# A minibinder for a Listeriaceae DUF4240 domain-containing protein

Target, a DUF4240 domain-containing protein from Listeriaceae: MHKQKFWKIIHTCVKRSKGDIELYEEQLEKQLNKLTIDNLIKWQLIFDEYHELSKSERLWAAAYLLNDGASDDGFDYFRAWLISHGEDIFLKVVADPDMLGTLISADIETLDEDFLGEFEEIMYVASYVYAEKTGDDDDEQFFNACEQFALTDHEKKEISQDVKLPEALDWDEDSNLALIFPQIAALKGEDA

Starting binder: DEDEEEEDREYNLYMITFNLSFLIIQYQKALAENGGDEDAALEAIKELIQDFLKLLKEIEKQEQ

Predicted starting complex, target first:
Amino acid sequence: MHKQKFWKIIHTCVKRSKGDIELYEEQLEKQLNKLTIDNLIKWQLIFDEYHELSKSERLWAAAYLLNDGASDDGFDYFRAWLISHGEDIFLKVVADPDMLGTLISADIETLDEDFLGEFEEIMYVASYVYAEKTGDDDDEQFFNACEQFALTDHEKKEISQDVKLPEALDWDEDSNLALIFPQIAALKGEDA
Amino acid sequence: DEDEEEEDREYNLYMITFNLSFLIIQYQKALAENGGDEDAALEAIKELIQDFLKLLKEIEKQEQ
């Protein structure tokens, strides 16, 4: 399992779901079921690496503006949602979070309120597939197996070199986020 | 499979649309930063233009 195959699976889900969250989950489950258990674990480790590396205050502020608030958990689900859009979109939005305004106005993204800006379930589909493959419904077994495997330093470096973080931002809920993120603001009907 | 070819075309069109919009926004930012100098703005985003052209070439090869 390499990052190229990781993104190929995601891109297949994007193509076949056409913005429907339930179809996305079904397609992801189907794709992950084709993997060996070892490759399923590696898929989750690569997902977790991209998810952790995408953290920034500027991205969090953009998520806050988009969703009218973003808790720690909400920001976790938001970054998972970004990964679900594929490599190119994920990397560009992480590097320039105002690009969310462009992403949402594209026809491929869902207008389903449950799929917009948060996708918690993508973080757990591999654990559900693991349970199906092993016949064991203990959720902890998959994440314990993930802890026994680690990405090598080389694999982590290949992933981290892809991720460019945006400029630092010092912000709070009183900040004029519409001025900072004019493309997102335009989408929401707010003045920049 | 015709359904797969259609799905690939829809995805490729979505990626072209997103990346063209990205390029337009970067040009507008570069234009503002360079006081309306179009040549300076185009030079500032030259690598982004080349990246977009590479995307188009990859899609063209897929579709032959």

All structures and binding effects described here were computed by a model rather than measured.

## The charged flanks and middle of the binder's first helix

The first step, E4K/K29L, replaced binder residues that formed salt bridges with target R16 and D96, respectively. The variant underperformed the starting design in silico and was dropped. It could not be placed reliably on the target, perhaps because both charge pairs were gone.

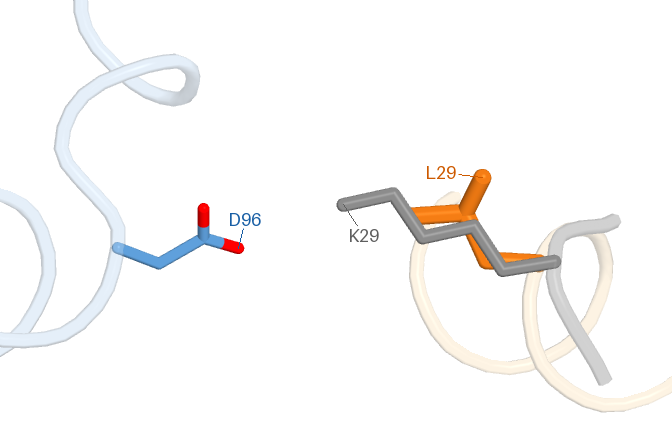
K29L beside target D96, with the old side chain gray, the new one orange and the target blue. Only one of the repeated predictions is pictured each time, with dashes for its possible hydrogen bonds; the discussion ignores those that don't recur across predictions.

E7N/F18W/S21P/I25E altered another partner of target R16 (E7), a ring nestled among target I89, K92, M99, T102 and L103 (F18), a serine grazing T102, and an isoleucine against M99 and Q183. It was predicted to diminish binding sharply and was discarded. No dependable binding mode emerged. A mid-helix proline, a larger ring and a charge beside methionine were all plausible causes.

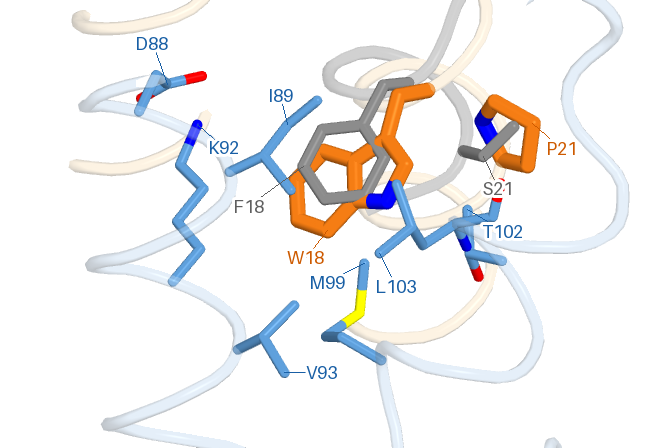
F18W and S21P, overlaid on the earlier pose, near target I89, K92, M99, T102 and L103.

E4R/K29R returned to the binder's bridges with target R16 and D96. This pair outperformed the starting design in silico and became the parent, the design on which further mutations were made. R29 reached both D96 and D98, as arginine's broad guanidinium group allows. That may have outweighed the like charge that R4 placed near R16.

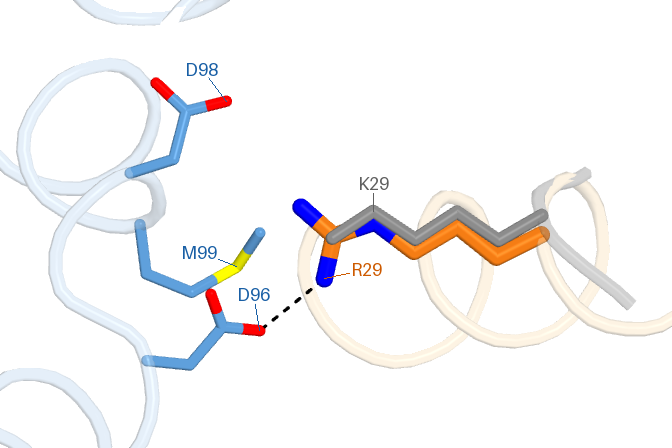
K29R with target D96, D98 and M99.

## Around target K18 and I89

In E10Y/I25A, the binder gave up a glutamate paired with target K18 and shortened the side chain touching M99 and Q183. The step was predicted to boost binding, and both mutations were kept. Y10 lay against target K15 and K18 and hydrogen-bonded to the G19 backbone, while binder E6 took over the K18 salt bridge. A25 retained both neighbours. The tyrosine thus probably added contact at little electrostatic cost, although it was not tested alone.

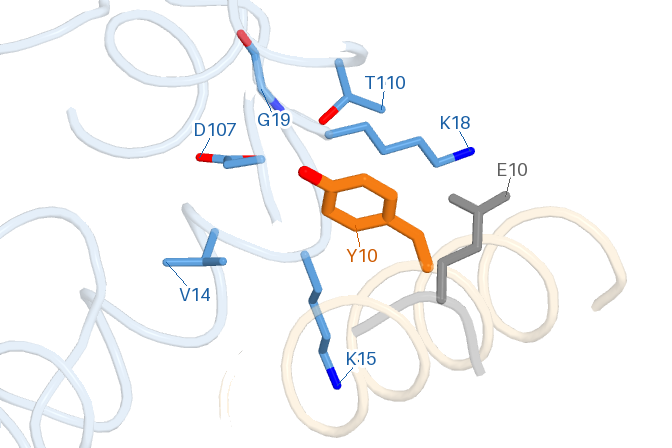
E10Y with target V14, K15, K18 and G19.

E6D/Y10L changed both of those binder partners of target K18. It was predicted to be strongly deleterious, so the parent stayed. Neither new residue held on to the target. Aspartate was probably too short to reach K18, and leucine lacked tyrosine's ring and hydroxyl.

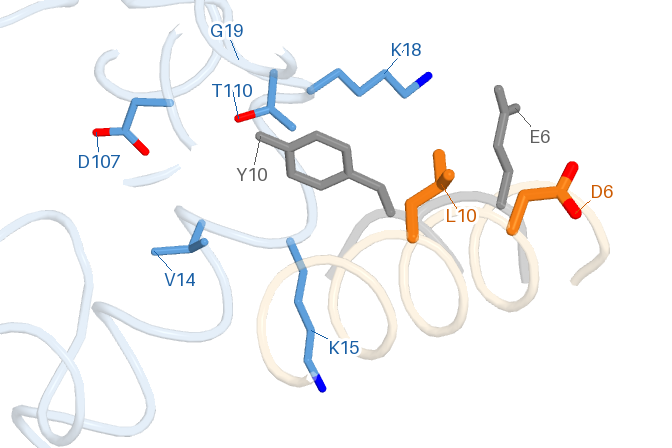
Y10L and E6D near target K15, K18 and G19.

Next came L13A/Y14M/S21A/F22M. Binder L13 had no lasting target contact, Y14 touched target V14, I89 and D107 and hydrogen-bonded to H85, S21 met T102, and F22 rested on K92 and M99. The variant outperformed the parent in silico and replaced it. M14 kept only V14 and I89, positions 21 and 22 kept their partners, and binder F18 gained target V93. Flexible methionines may have fitted better than rings, and alanine favours helices, but no single mutation could be credited.

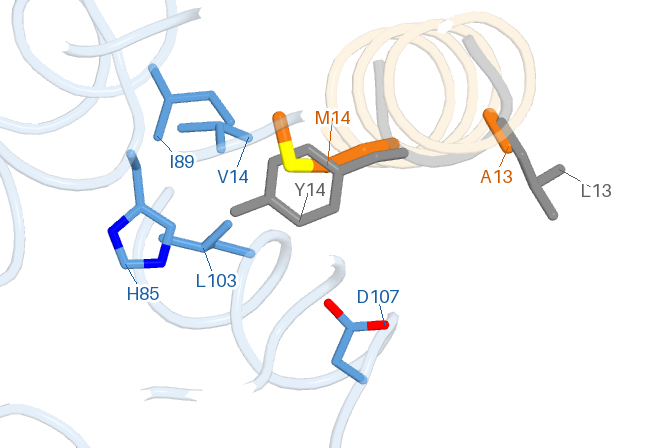
Y14M and L13A, with target V14, H85, I89 and D107.

## The binder's second helix

E43A/Q50D/K57E changed three binder residues that did not engage the target. The step was predicted to be neutral and was not retained. The replacements also stayed clear of the interface, which probably explained why the altered charges mattered little.

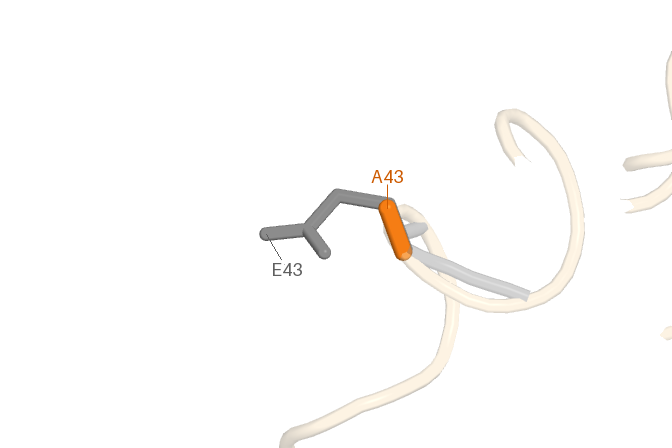
E43A, with no target residue near enough to draw.

L53I/E60A likewise involved binder positions outside the interface. It performed about as well as the parent in silico and was set aside. Neither new side chain reached the target, and the helix apparently tolerated both.

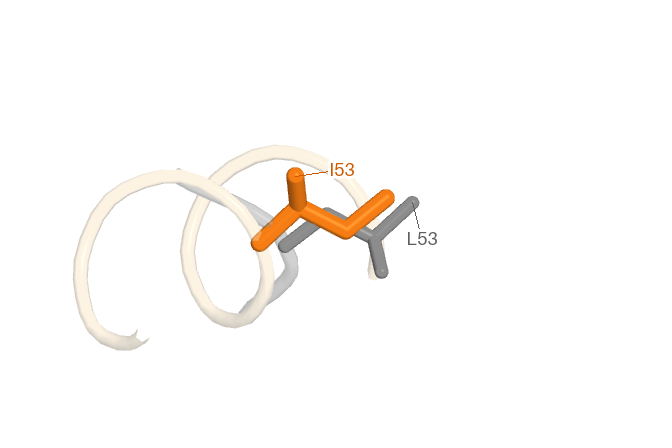
L53I, with no target residue within drawing range.

## The contact face of the first helix

Y11Q/M14Y replaced the binder ring lying on target V14 and K15 and the methionine touching V14 and I89. The variant underperformed by a wide margin in silico and was rejected. Its placement was uncertain. Since earlier parents had accommodated Y14, losing the aromatic surface of Y11 was the likelier cause.

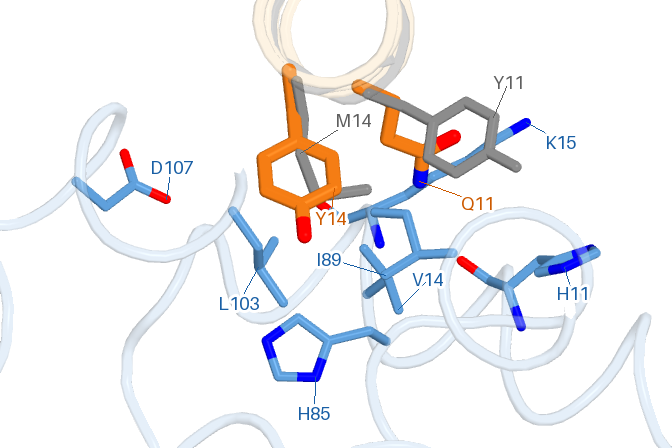
M14Y and Y11Q, superimposed on the earlier pose, near target V14, K15 and I89.

D8F/A25P removed the binder's salt bridge to target K15 and the alanine beside M99 and Q183. A large loss of binding was predicted, and the parent was kept. The model found no convincing complex. Proline, which cannot donate a backbone hydrogen bond, may have distorted the helix, and phenylalanine could not replace the charge pair.

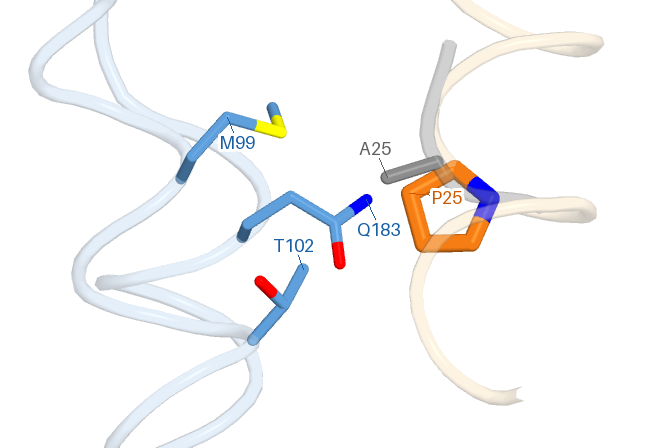
A25P, laid onto the earlier pose, with target M99, T102 and Q183.

In E7L/Y11F/N19T, binder E7 had touched target K15 and paired with R16, Y11 had covered V14 and K15, and N19 had hydrogen-bonded to D88 and K92. The combination was predicted to be highly deleterious and was abandoned. It gave no trustworthy pose to inspect. Losing a carboxylate, a hydroxyl and an amide together may have left too few polar groups to align the helix.

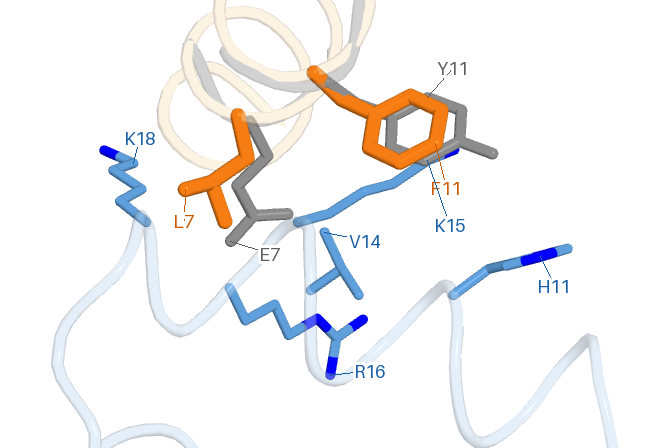
Y11F and E7L, set on the earlier pose, near target V14, K15 and R16.

Y10E/M22F restored two starting residues, replacing the binder tyrosine at target V14, K18 and G19 and the methionine at K92 and M99. It was predicted to diminish binding greatly and was not adopted. F22 kept the same partners, but E10 made no stable contact, and binder E6 lost its K18 bridge. This suggested that Y10 helped hold that end of the helix in place.

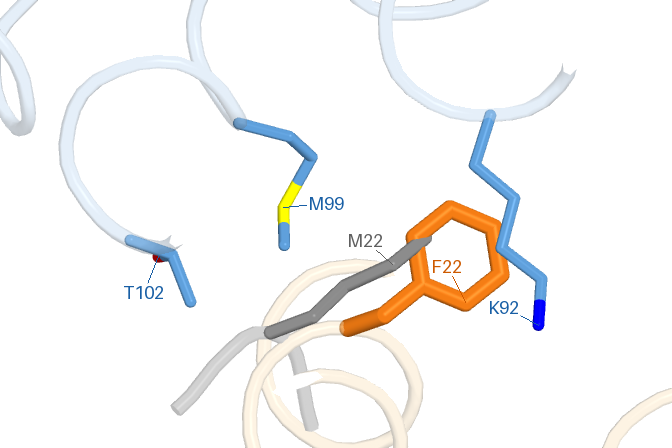
M22F with target K92, M99 and T102.

E6N/Y10L again altered the binder's bridge to target K18 and the tyrosine reaching G19. The variant underperformed the parent in silico and was dropped. Both positions disengaged, and binder E7 lost its bridge to target R16. A neutral amide and a leucine apparently could not secure the loop, though their effects were not separated.

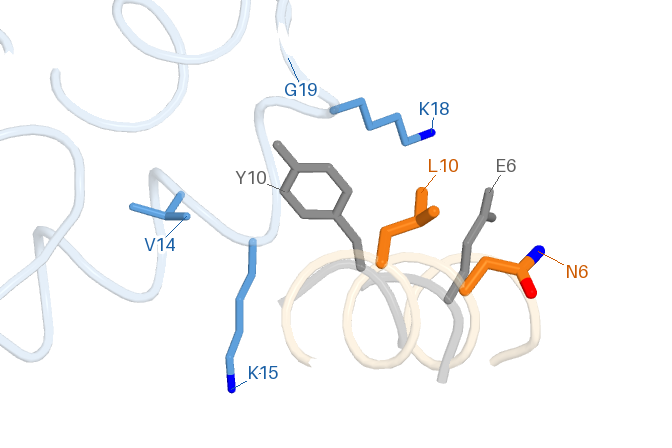
Y10L and E6N near target V14, K15, K18 and G19.

## The second helix and the M99 patch

D39G/L48V/E60A changed three second-helix residues of the binder, none in sustained contact with the target. The step was predicted to be beneficial and gave the new parent. The replacements made no such contact either, so the interface did not explain the gain. E60A had already appeared in a neutral step.

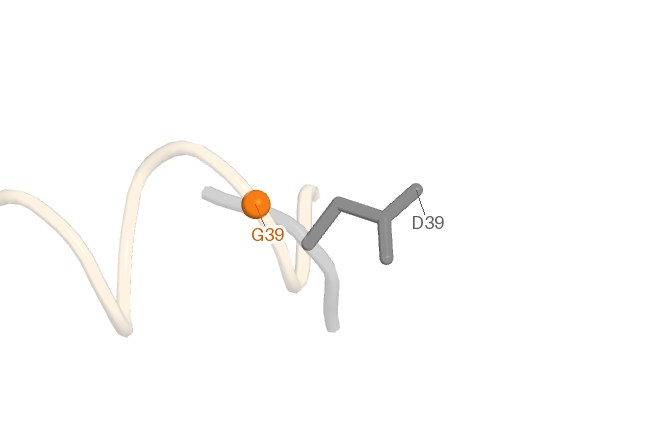
D39G, with no target residue close enough to show.

D3E/M22F/A25I lengthened binder D3, which lay off the interface, and enlarged M22, at target K92 and M99, and A25, at M99 and Q183. It was predicted to diminish binding, leaving the parent in place. F22 and I25 kept those partners and binder Y10 gained a hydrogen bond to target D107, but binder Q26 left M99 and E7 lost its R16 bridge. Extra bulk near M99 may have shifted the helix.

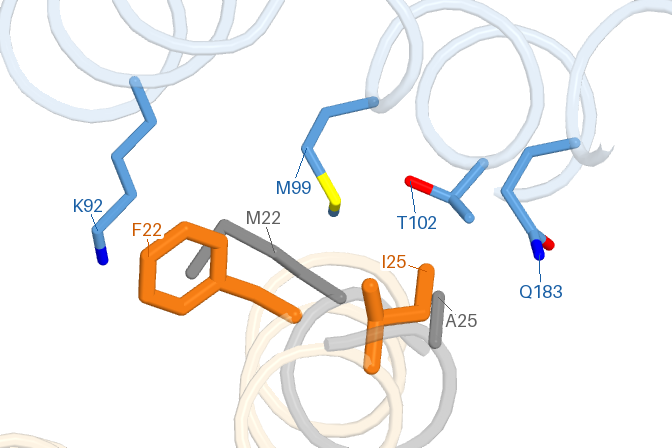
A25I and M22F with target K92, M99, T102 and Q183.

## The interface as a whole

The best design carried E4R/E10Y/L13A/Y14M/S21A/F22M/I25A/K29R/D39G/L48V/E60A. It far outperformed the starting binder in silico, and its interface was modelled with confidence.

Final binder: DEDREEEDRYYNAMMITFNLAMLIAQYQRALAENGGDEGAALEAIKEVIQDFLKLLKEIAKQEQ

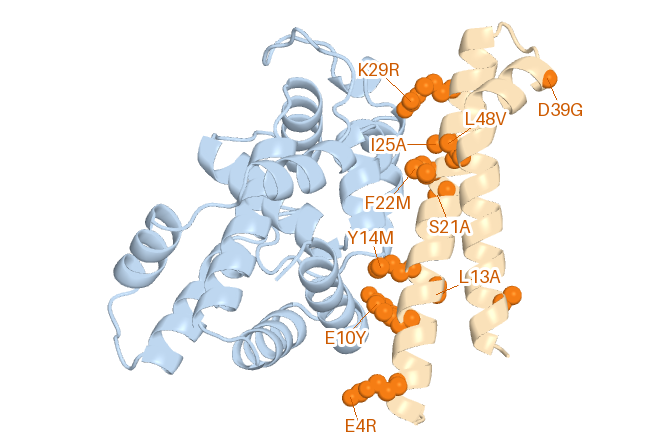
The final complex, with the target pale blue, the binder pale orange and side chains changed from the start as orange spheres.

The predictions favoured one unbroken helix with a largely nonpolar centre and charged flanks, although mutations always came in groups, so individual preferences remained inferences. At one end, acidic binder residues E6, E7 and D8 matched target K18, R16 and K15. Tyrosines suited binder positions 10, reaching target K18 and the G19 backbone, and 11, covering V14 and K15.

In the centre, binder M14, M15 and F18 surrounded target I89, while N19 hydrogen-bonded to D88 and K92. Near target M99 and T102, the predictions favoured flexible M22 and small A21 and A25. At the far end, binder Q26 and R29 supplied a hydrogen bond and a positive charge to target D96.

The computed outcomes argued against proline in the contact helix, replacing either tyrosine, removing the acidic groups at positions 6 to 8 or the positive charge at 29, and adding bulk at positions 22 and 25 together.